A nanobody against a Roizmanbacteria UPF0102 protein

A lone tryptophan near the end of the target chain marks one edge of the binding site, which also spans a helix and a neighbouring loop and strand. The target is UPF0102 protein CO048_01930 from Candidatus Roizmanbacteria, and the binder is a nanobody. All structures and outcomes here are computed, not measured.

Target sequence: MTNQAIGRGGETIAKNYLINQGFTVLHKNYRTKGGEIDIIAKKEKTIYFIEVKTRYDDTKGKPYEAVDKRKVIHLQRAANFFLLKNPAKDYKLKIGVISILLEKKEIRFYEDLSWSS

Starting nanobody: QVQLVESGGGSVQAGGSLRLSCAASGVTSSINAMGWFRQAPGKQREFVAAIFLSDGDTYYADSVKGRFTITRDNAKNTMYLQMDSLKPEDTAVYYCNALDWSPDGRIKHYWGQGTQVTVSS

Predicted complex (target, then binder):
């Protein structure tokens, strides 16, 4: 199974998980000149910029990790572009990670990550 | 509190140029971007251009790309929009905008009062 096929499958799984959890998914693969956001979703006056981490198994450990500084910069740039085009007065903005282990069929959502990992 | 004051609007013939200014006060580190929007009579306010304060990167609407240039003077806390090759369809009230967000805060959008640009054929 290629990394690209794993990633696309993981993003679909993450989208469905979020919908089942009551989120509204606003965008998948939101691309700007400054960066890409895997999923943009909202729930309860909060917009979530979500990174999807997918692995087949946990032989290299679980796919959980904090968003690194370089990724934060790219997420910030994409967030600015999104928010200029889509005003969201009085919303909170959060980074989230959805980690997926395909073999074990485990999905975890880490929704309260720091922007400055 | 962030306050934005636009200037530089006016009337010009098609093909002409104008330079808009937006003087900003109360700018904090949570201001991430500044930009220009415009609203023609009877239409919705639309995005024109933006500049990101962290690195100076710029973005433009397709309708103005290549004709408009956004810049910022950090020392004066002033943002500019150089508008060249103006067309009658550029006629609008131009608003400067600042985007404020941080991990611990809520998203805020600050707007100026607007400056009129009129392009006659």
């Amino acid at each position: 199974m290629t990394n690209q096929a794993i990633g696309r499958g993981g993003e679909t799984i993450a989208k469905n998980y979020l919908i089942n959890q009551g989120f509204t998914v606003l965008h998948k693969n939101y691309r700007t000149k400054g960066g890409e956001i895997d999923i943009i979703a909202k729930k309860e006056k909060t917009i979530y910029f979500i990174e999807v981490k997918t692995r087949y198994d946990d032989t290299k450990g679980k796919p959980y990790e904090a968003v690194d500084k370089r990724k934060v910069i790219h997420l910030q740039r994409a967030a600015n572009f999104f928010l200029l085009k889509n005003p969201a007065k009085d919303y909170k903005l959060k980074i989230g990670v959805i980690s997926i282990l395909l073999e074990k069929k485990e999905i975890r959502f880490y929704e309260d990550l720091s922007w400055s990992s | 509190q962030v306050q934005l004051v636009e200037s530089g609007g006016g009337s010009v013939q098609a093909g002409g140029s104008l330079r808009l200014s937006c003087a900003a006060s109360g700018v904090t580190s949570s201001i991430n971007a500044m930009g220009w929007f415009r609203q023609a009579p009877g239409k919705q306010r639309e995005f024109v251009a933006a500049i990101f304060l962290s690195d100076g990167d710029t973005y433009y609407a397709d309708s103005v790309k290549g004709r408009f240039t956004i810049t910022r003077d950090n020392a004066k806390n002033t943002m500019y929009l150089q508008m060249d090759s103006l067309k009658p369809e550029d006629t609008a009230v131009y608003y400067c905008n600042a985007l404020d967000w941080s991990p611990d805060g809520r998203i805020k959008h600050y707007w100026g009062q607007g400056t009129q640009v009129t392009v006659s054929s």

Numbering is sequential along each chain, with no antibody scheme. Binder residues go by position, while names such as W115 always mean target residues. Each mutant is compared with the parent sequence, the best design so far.

Is the binder predicted to bind better with P to E at position 103, I to L at 107 and H to Q at 109? In CDR3, the proline touches W115, the isoleucine pairs its backbone with D90 and Y91, and the histidine meets L83 and P87. No, predicted binding is far worse. No reliable pose emerges to explain why.

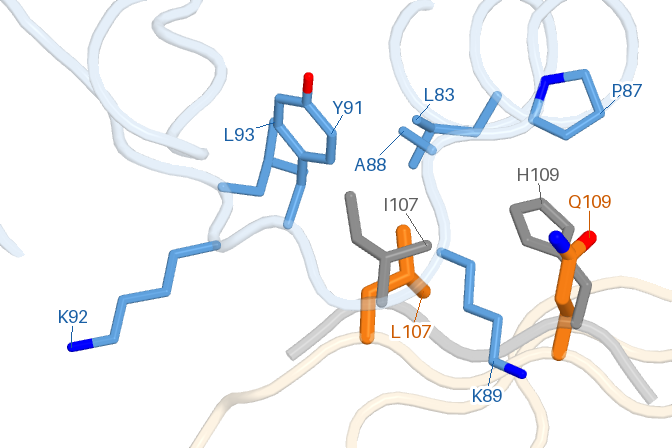
I to L at 107 and H to Q at 109, overlaid on the parent pose near L83 and Y91, with old side chains gray, new ones orange and target residues blue. These views use one predicted model apiece and draw its polar contacts as dashes; the text goes by what most predictions agree on, which may be fewer bonds.

Would you expect A to V at position 33, F to Y at 52 and K to N at 108 to help? The originals contact L84, the helix around N80, and D90, respectively. No, they should greatly hinder predicted engagement. The placement is too uncertain to single out a cause.

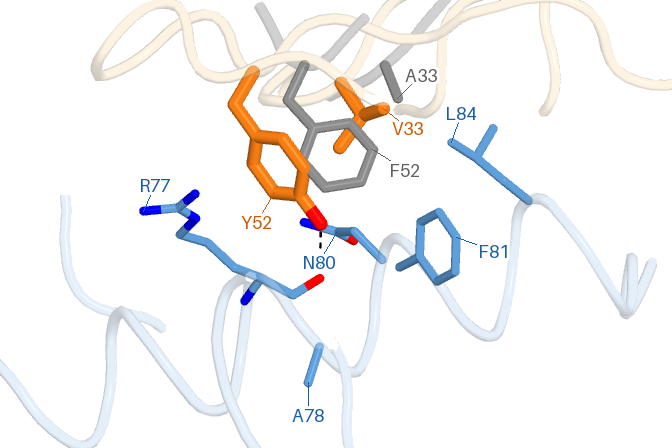
F to Y at 52 and A to V at 33, beside N80, F81 and L84.

Could N to R at position 32, F to W at 52 and D to S at 57 cost some predicted grip? The first two rest against N80, and the aspartate pairs with R77. Yes, the modelled grip loosens sharply. No dependable pose forms, though extra bulk beside the helix may contribute.

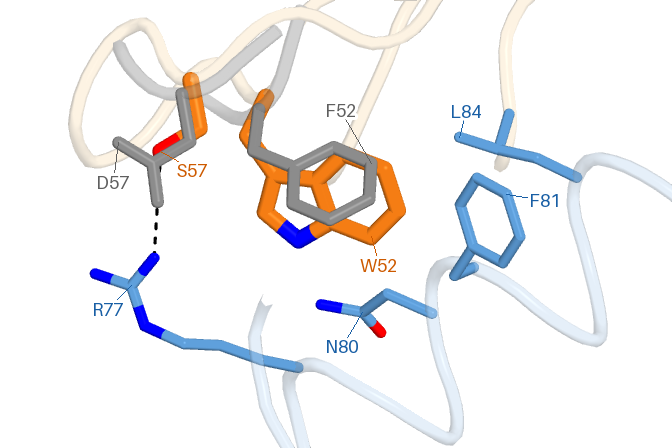
F to W at 52 and D to S at 57, near R77 and F81.

What would you expect from A to I at position 33, F to D at 52 and D to W at 55? The alanine touches L84, the phenylalanine covers R77, N80 and F81, and the aspartate pairs with R77. Expect stronger predicted binding, and this becomes the parent sequence. Isoleucine reaches N80, F81 and L84, the new aspartate hydrogen-bonds to N80, and tryptophan lies against I73 and R77. Together they probably cover the helix better.

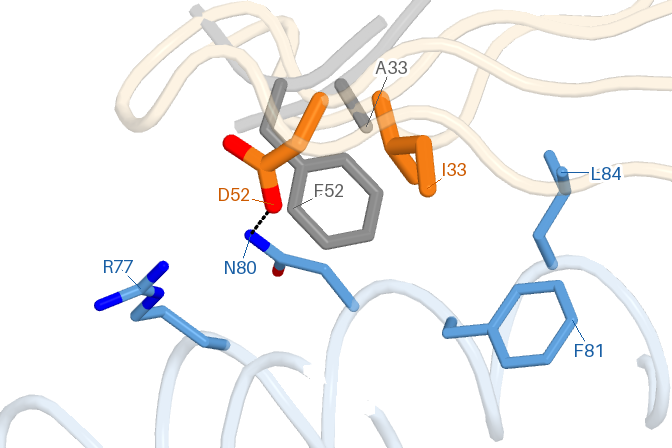
F to D at 52 and A to I at 33, beside N80, F81 and L84.

Would D to I at position 57, D to R at 100 and D to S at 104 hurt the modelled grip? Only the first has a steady partner, R77. No, the predicted grip improves, and all three carry forward. Isoleucine leans on K33 and R77, while the others make little contact. The long side chains of K33 and R77 offer hydrophobic surface, which may repay the lost salt bridge.

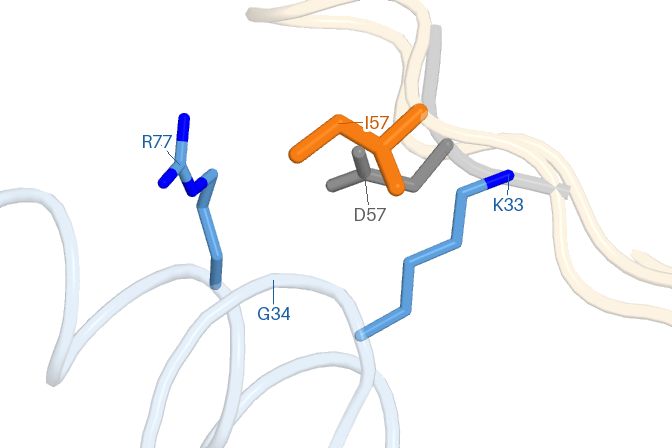
D to I at 57, with K33, G34 and R77.

Against this parent, do A to F at position 50, D to N at 52 and T to D at 58 improve predicted binding? These CDR2 residues graze L84, bond to N80 and bond through the backbone to K33, respectively. No, computed binding declines steeply. Without a trustworthy pose, the cause stays open.

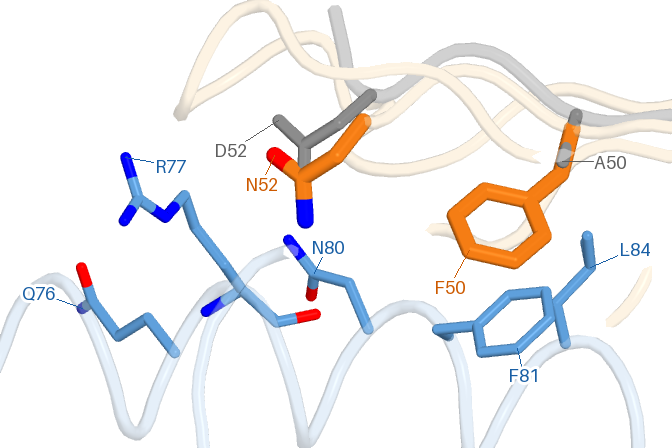
A to F at 50 and D to N at 52, overlaid on the parent pose near N80 and L84.

Is the binder expected to do better with M to I at position 34, G to R at 105 and I to T at 107? The first two brush L84 and K92, and the isoleucine lies against L83, A88, Y91 and L93. Yes, it is predicted to bind better, making this the parent sequence. Threonine keeps the backbone pairing and adds hydrogen bonds to the backbone of A88, D90 and Y91. Its hydroxyl plausibly suits this exposed edge, though the other mutations, lacking steady contacts, could act indirectly.

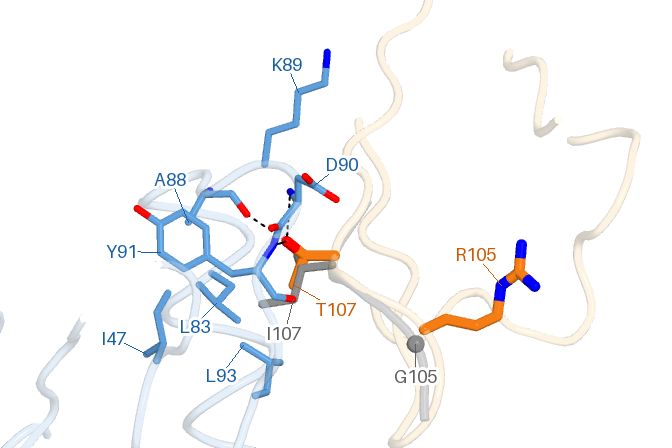
I to T at 107 and G to R at 105, near A88, D90 and Y91.

Would you expect W to D at position 55, W to I at 101 and R to D at 106 to help? The first tryptophan covers I73, Q76 and R77, the second bonds to N80 and touches Q76, L93 and W115, and arginine spans K45 and D90 to K92. No, predicted engagement suffers. The aspartates form salt bridges with R77 and K92, but isoleucine keeps only L93 and W115. Charge pairing apparently cannot replace the lost coverage.

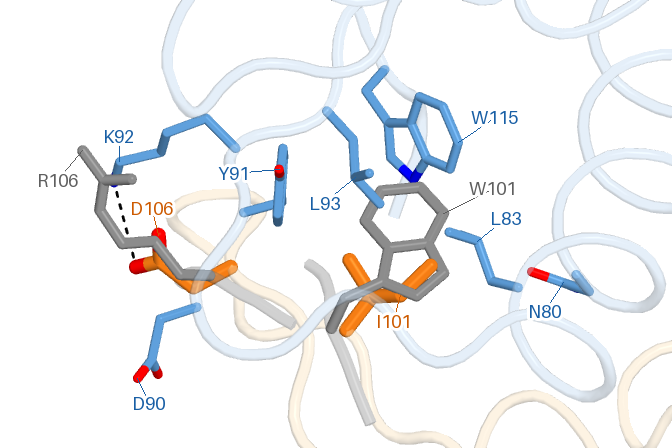
W to I at 101 and R to D at 106, near K92, L93 and W115.

Could G to T at position 35, D to N at 52 and Y to L at 59 cost some modelled grip? Glycine skims L84, aspartate bonds to N80, and tyrosine rests on K33 and F81. Yes, the predicted loss is large. No convincing pose remains to interpret.

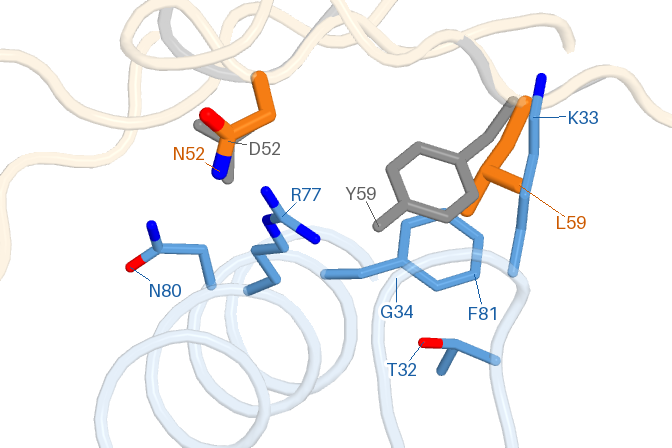
Y to L at 59 and D to N at 52, overlaid on the parent pose near K33, N80 and F81.

What would you expect from D to N at position 52, Y to N at 59 and H to V at 109? Their present partners are N80, then K33 and F81, then L83, P87 and A88. Expect much weaker predicted binding. Position 52 still bonds to N80, but 59 loses K33, and valine gives up L83 and the A88 backbone bond. Those losses, or the missing charge at 52, may be responsible.

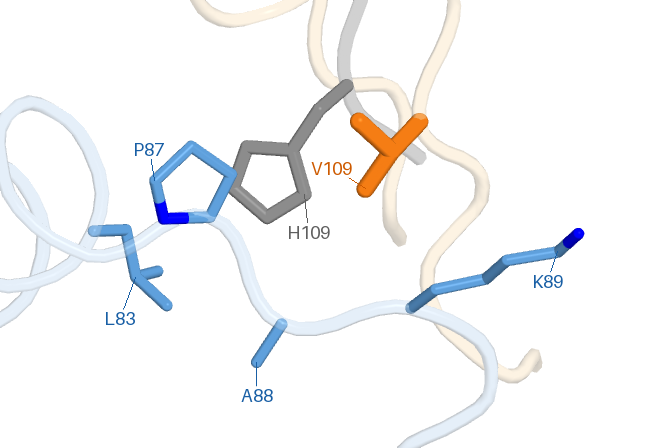
H to V at 109, with L83, P87, A88 and K89.

Would N to V at position 32, D to F at 52 and P to D at 103 hurt the predicted grip? These graze Q76 and N80, bond to N80, and touch W115, respectively. Yes, computed binding weakens greatly. The pose is unresolved, so the contacts offer no explanation.

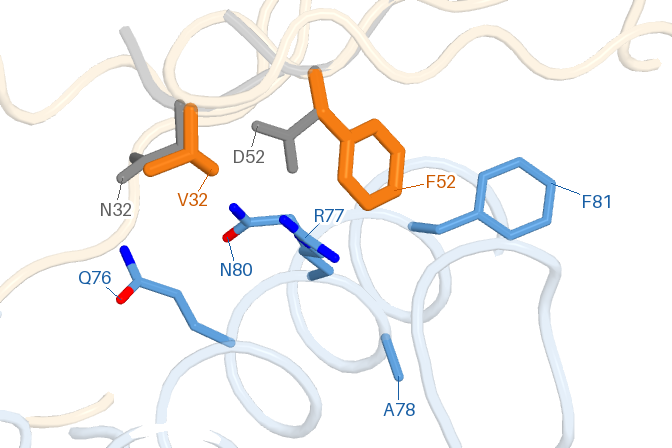
D to F at 52 and N to V at 32, overlaid on the parent pose near Q76 and N80.

Compared with the parent, do I to H at position 57, L to M at 99 and W to V at 101 improve computed binding? Isoleucine meets K33 and R77, leucine meets N80 and L83, and tryptophan stretches from the helix to W115. No, predicted binding falls a long way. Methionine keeps its partners, but histidine touches only G34, and valine loses Q76 and N80. Valine is probably too short to span the site.

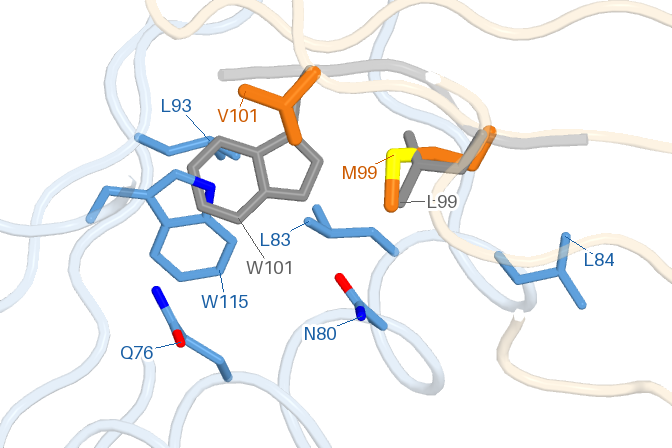
W to V at 101 and L to M at 99, near N80, L83 and W115.

Is the binder predicted to bind better with W to Y at position 55, T to P at 58 and L to M at 99? The originals contact I73, Q76 and R77, then K33, then N80 and L83. No, the prediction is far worse. Tyrosine and methionine keep those neighbours, but the backbone bond to K33 disappears. Proline, lacking a backbone NH, is a plausible cause.

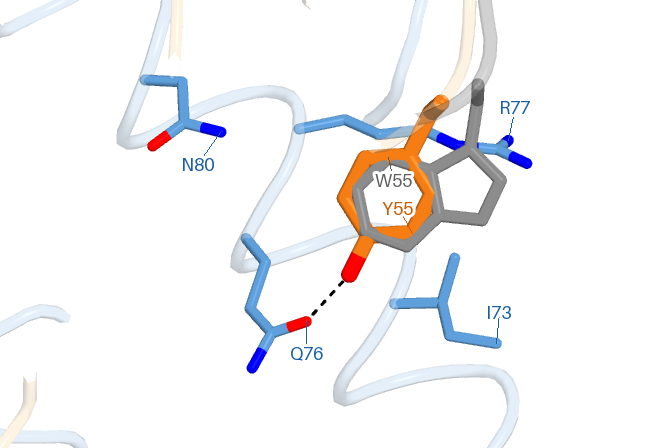
W to Y at 55, with I73, Q76 and R77.

Would you expect W to D at position 55, I to S at 57 and T to I at 107 to help? The first two flank R77, and threonine bonds along the target backbone. No, they should severely hinder modelled engagement. Aspartate pairs with R77, serine hardly reaches it, and isoleucine trades the hydroxyl's bonds for packing. Stripping hydrophobic cover from around R77 seems costly.

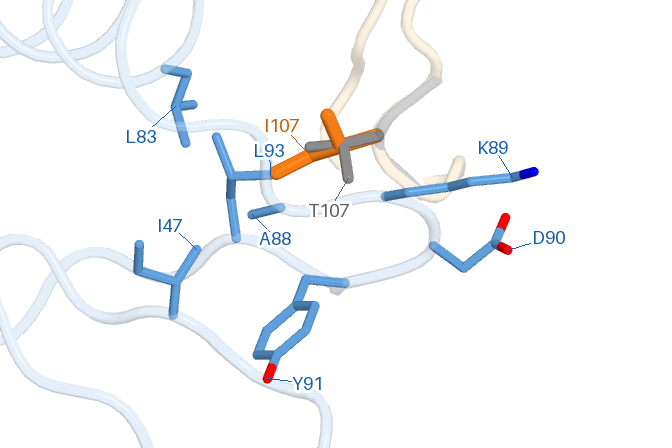
T to I at 107, with L83, A88 and Y91.

Could I to A at position 33, W to D at 55 and I to D at 57 cost some computed grip? Position 33 covers N80, F81 and L84, and the others flank R77. Yes, the predicted grip loosens. Alanine retains only L84, and only the aspartate at 55 pairs with R77. Again, a salt bridge seems a poor trade for packing.

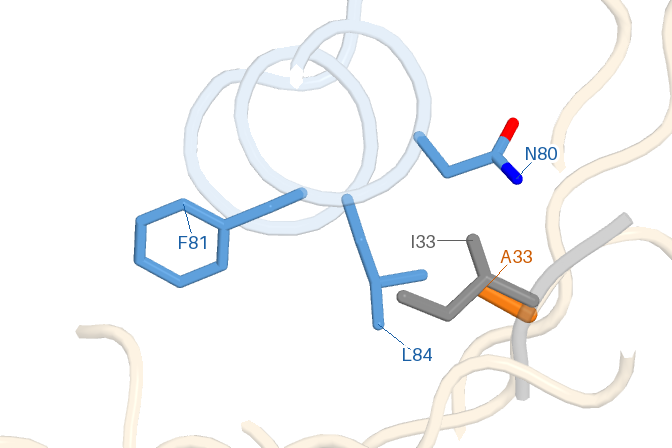
I to A at 33, with N80, F81 and L84.

What would you expect from I to A at position 33, R to L at 106 and T to I at 107? Position 33 sits on the helix, while the others bond to the backbone around D90. Expect roughly unchanged predicted binding, so the parent stays. Alanine keeps only L84 and leucine only D90, but isoleucine packs more widely and preserves the backbone pairing. These positions appear tolerant, unless gains and losses cancel.

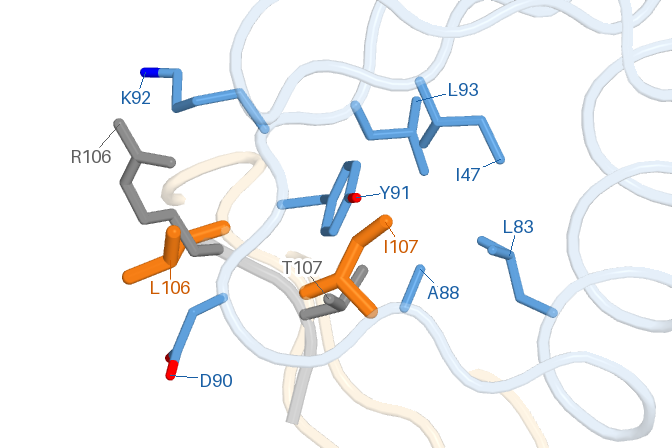
T to I at 107 and R to L at 106, near D90, Y91 and K92.

Would I to A at position 33, P to A at 103 and R to D at 106 hurt the modelled grip? They currently touch the helix, W115, and K45 with D90 to K92, respectively. Yes, predicted binding weakens markedly. Position 103 lets go of W115, and aspartate holds only K92. Since alanine at 33 was just tolerated, suspicion falls on the CDR3 mutations.

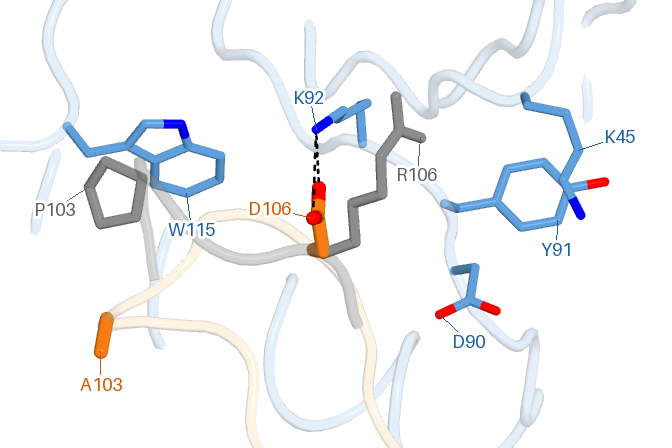
R to D at 106 and P to A at 103, near K92 and W115.

Relative to the parent, do G to W at position 35, D to Q at 52 and Y to L at 59 improve predicted binding? Glycine lies just beside L84, aspartate bonds to N80, and tyrosine meets K33 and F81. No, computed binding drops heavily. The pose shifts, with tryptophan on L84 and P87, glutamine lacking the N80 bond, and leucine on K85. Bulk at 35 may push the binder out of its place on the helix.

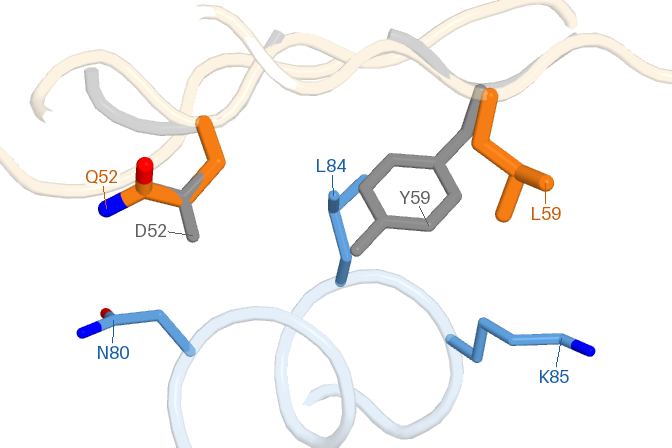
Y to L at 59 and D to Q at 52, with the parent overlaid on the new pose near N80 and K85.

Is the binder predicted to bind better with G to Y at position 35, W to Y at 55 and A to L at 98? Both small residues skim L84, and tryptophan covers I73, Q76 and R77. No, predicted binding is far worse. The binder moves again: position 35 meets L83 and P87, 55 keeps only R77, and 98 has no steady partner. Crowding near L84 is a likely reason.

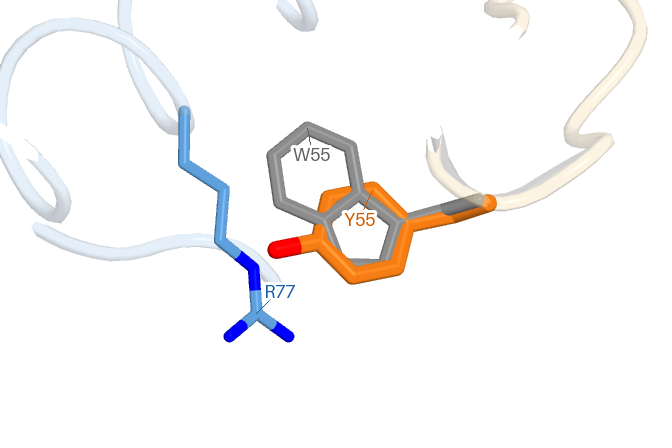
W to Y at 55, with the parent overlaid on the new pose beside R77.

The best design is therefore the mutant that introduced threonine at 107, which keeps both earlier sets of gains. It is predicted to bind far better than the start, with a confidently modelled interface.

Final sequence: QVQLVESGGGSVQAGGSLRLSCAASGVTSSINIIGWFRQAPGKQREFVAAIDLSWGITYYADSVKGRFTITRDNAKNTMYLQMDSLKPEDTAVYYCNALRWSPSRRTKHYWGQGTQVTVSS

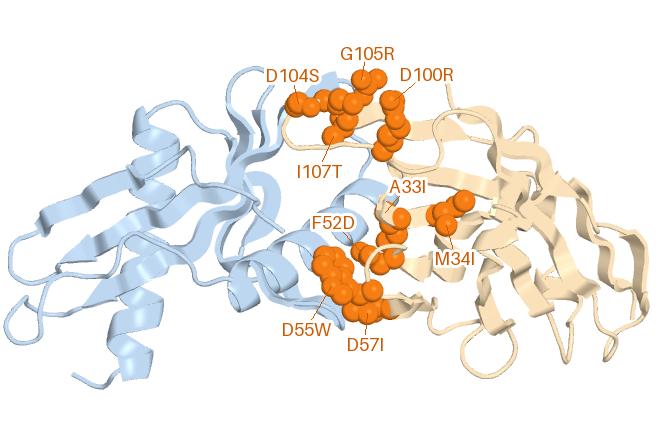
The final complex, with the target pale blue, the binder pale orange and mutated side chains as orange spheres.

What does this target want? Because mutations always came in groups, advice on single positions is inference. Along the helix, the predictions favor hydrophobic cover: tryptophan at 55 and isoleucine at 57 around R77, tyrosine at 59 on F81, and leucine at 99 on L83. Isoleucine at 33 adds packing but looks dispensable. N80 takes hydrogen bonds from aspartate at 52 and tryptophan at 101, which joins proline at 103 against W115. Position 107, as threonine or isoleucine, pairs its backbone with D90 and Y91, with histidine at 109 nearby on L83 and P87.

The predictions disfavor bulk at 35, 50 or 98 beside L84, proline at 58, smaller residues at 59 or 101, and replacing the aspartate at 52. They also disfavor aspartates at 55, 57 or 106, even where these form salt bridges, since the target's basic side chains seem to reward packing more than opposite charge.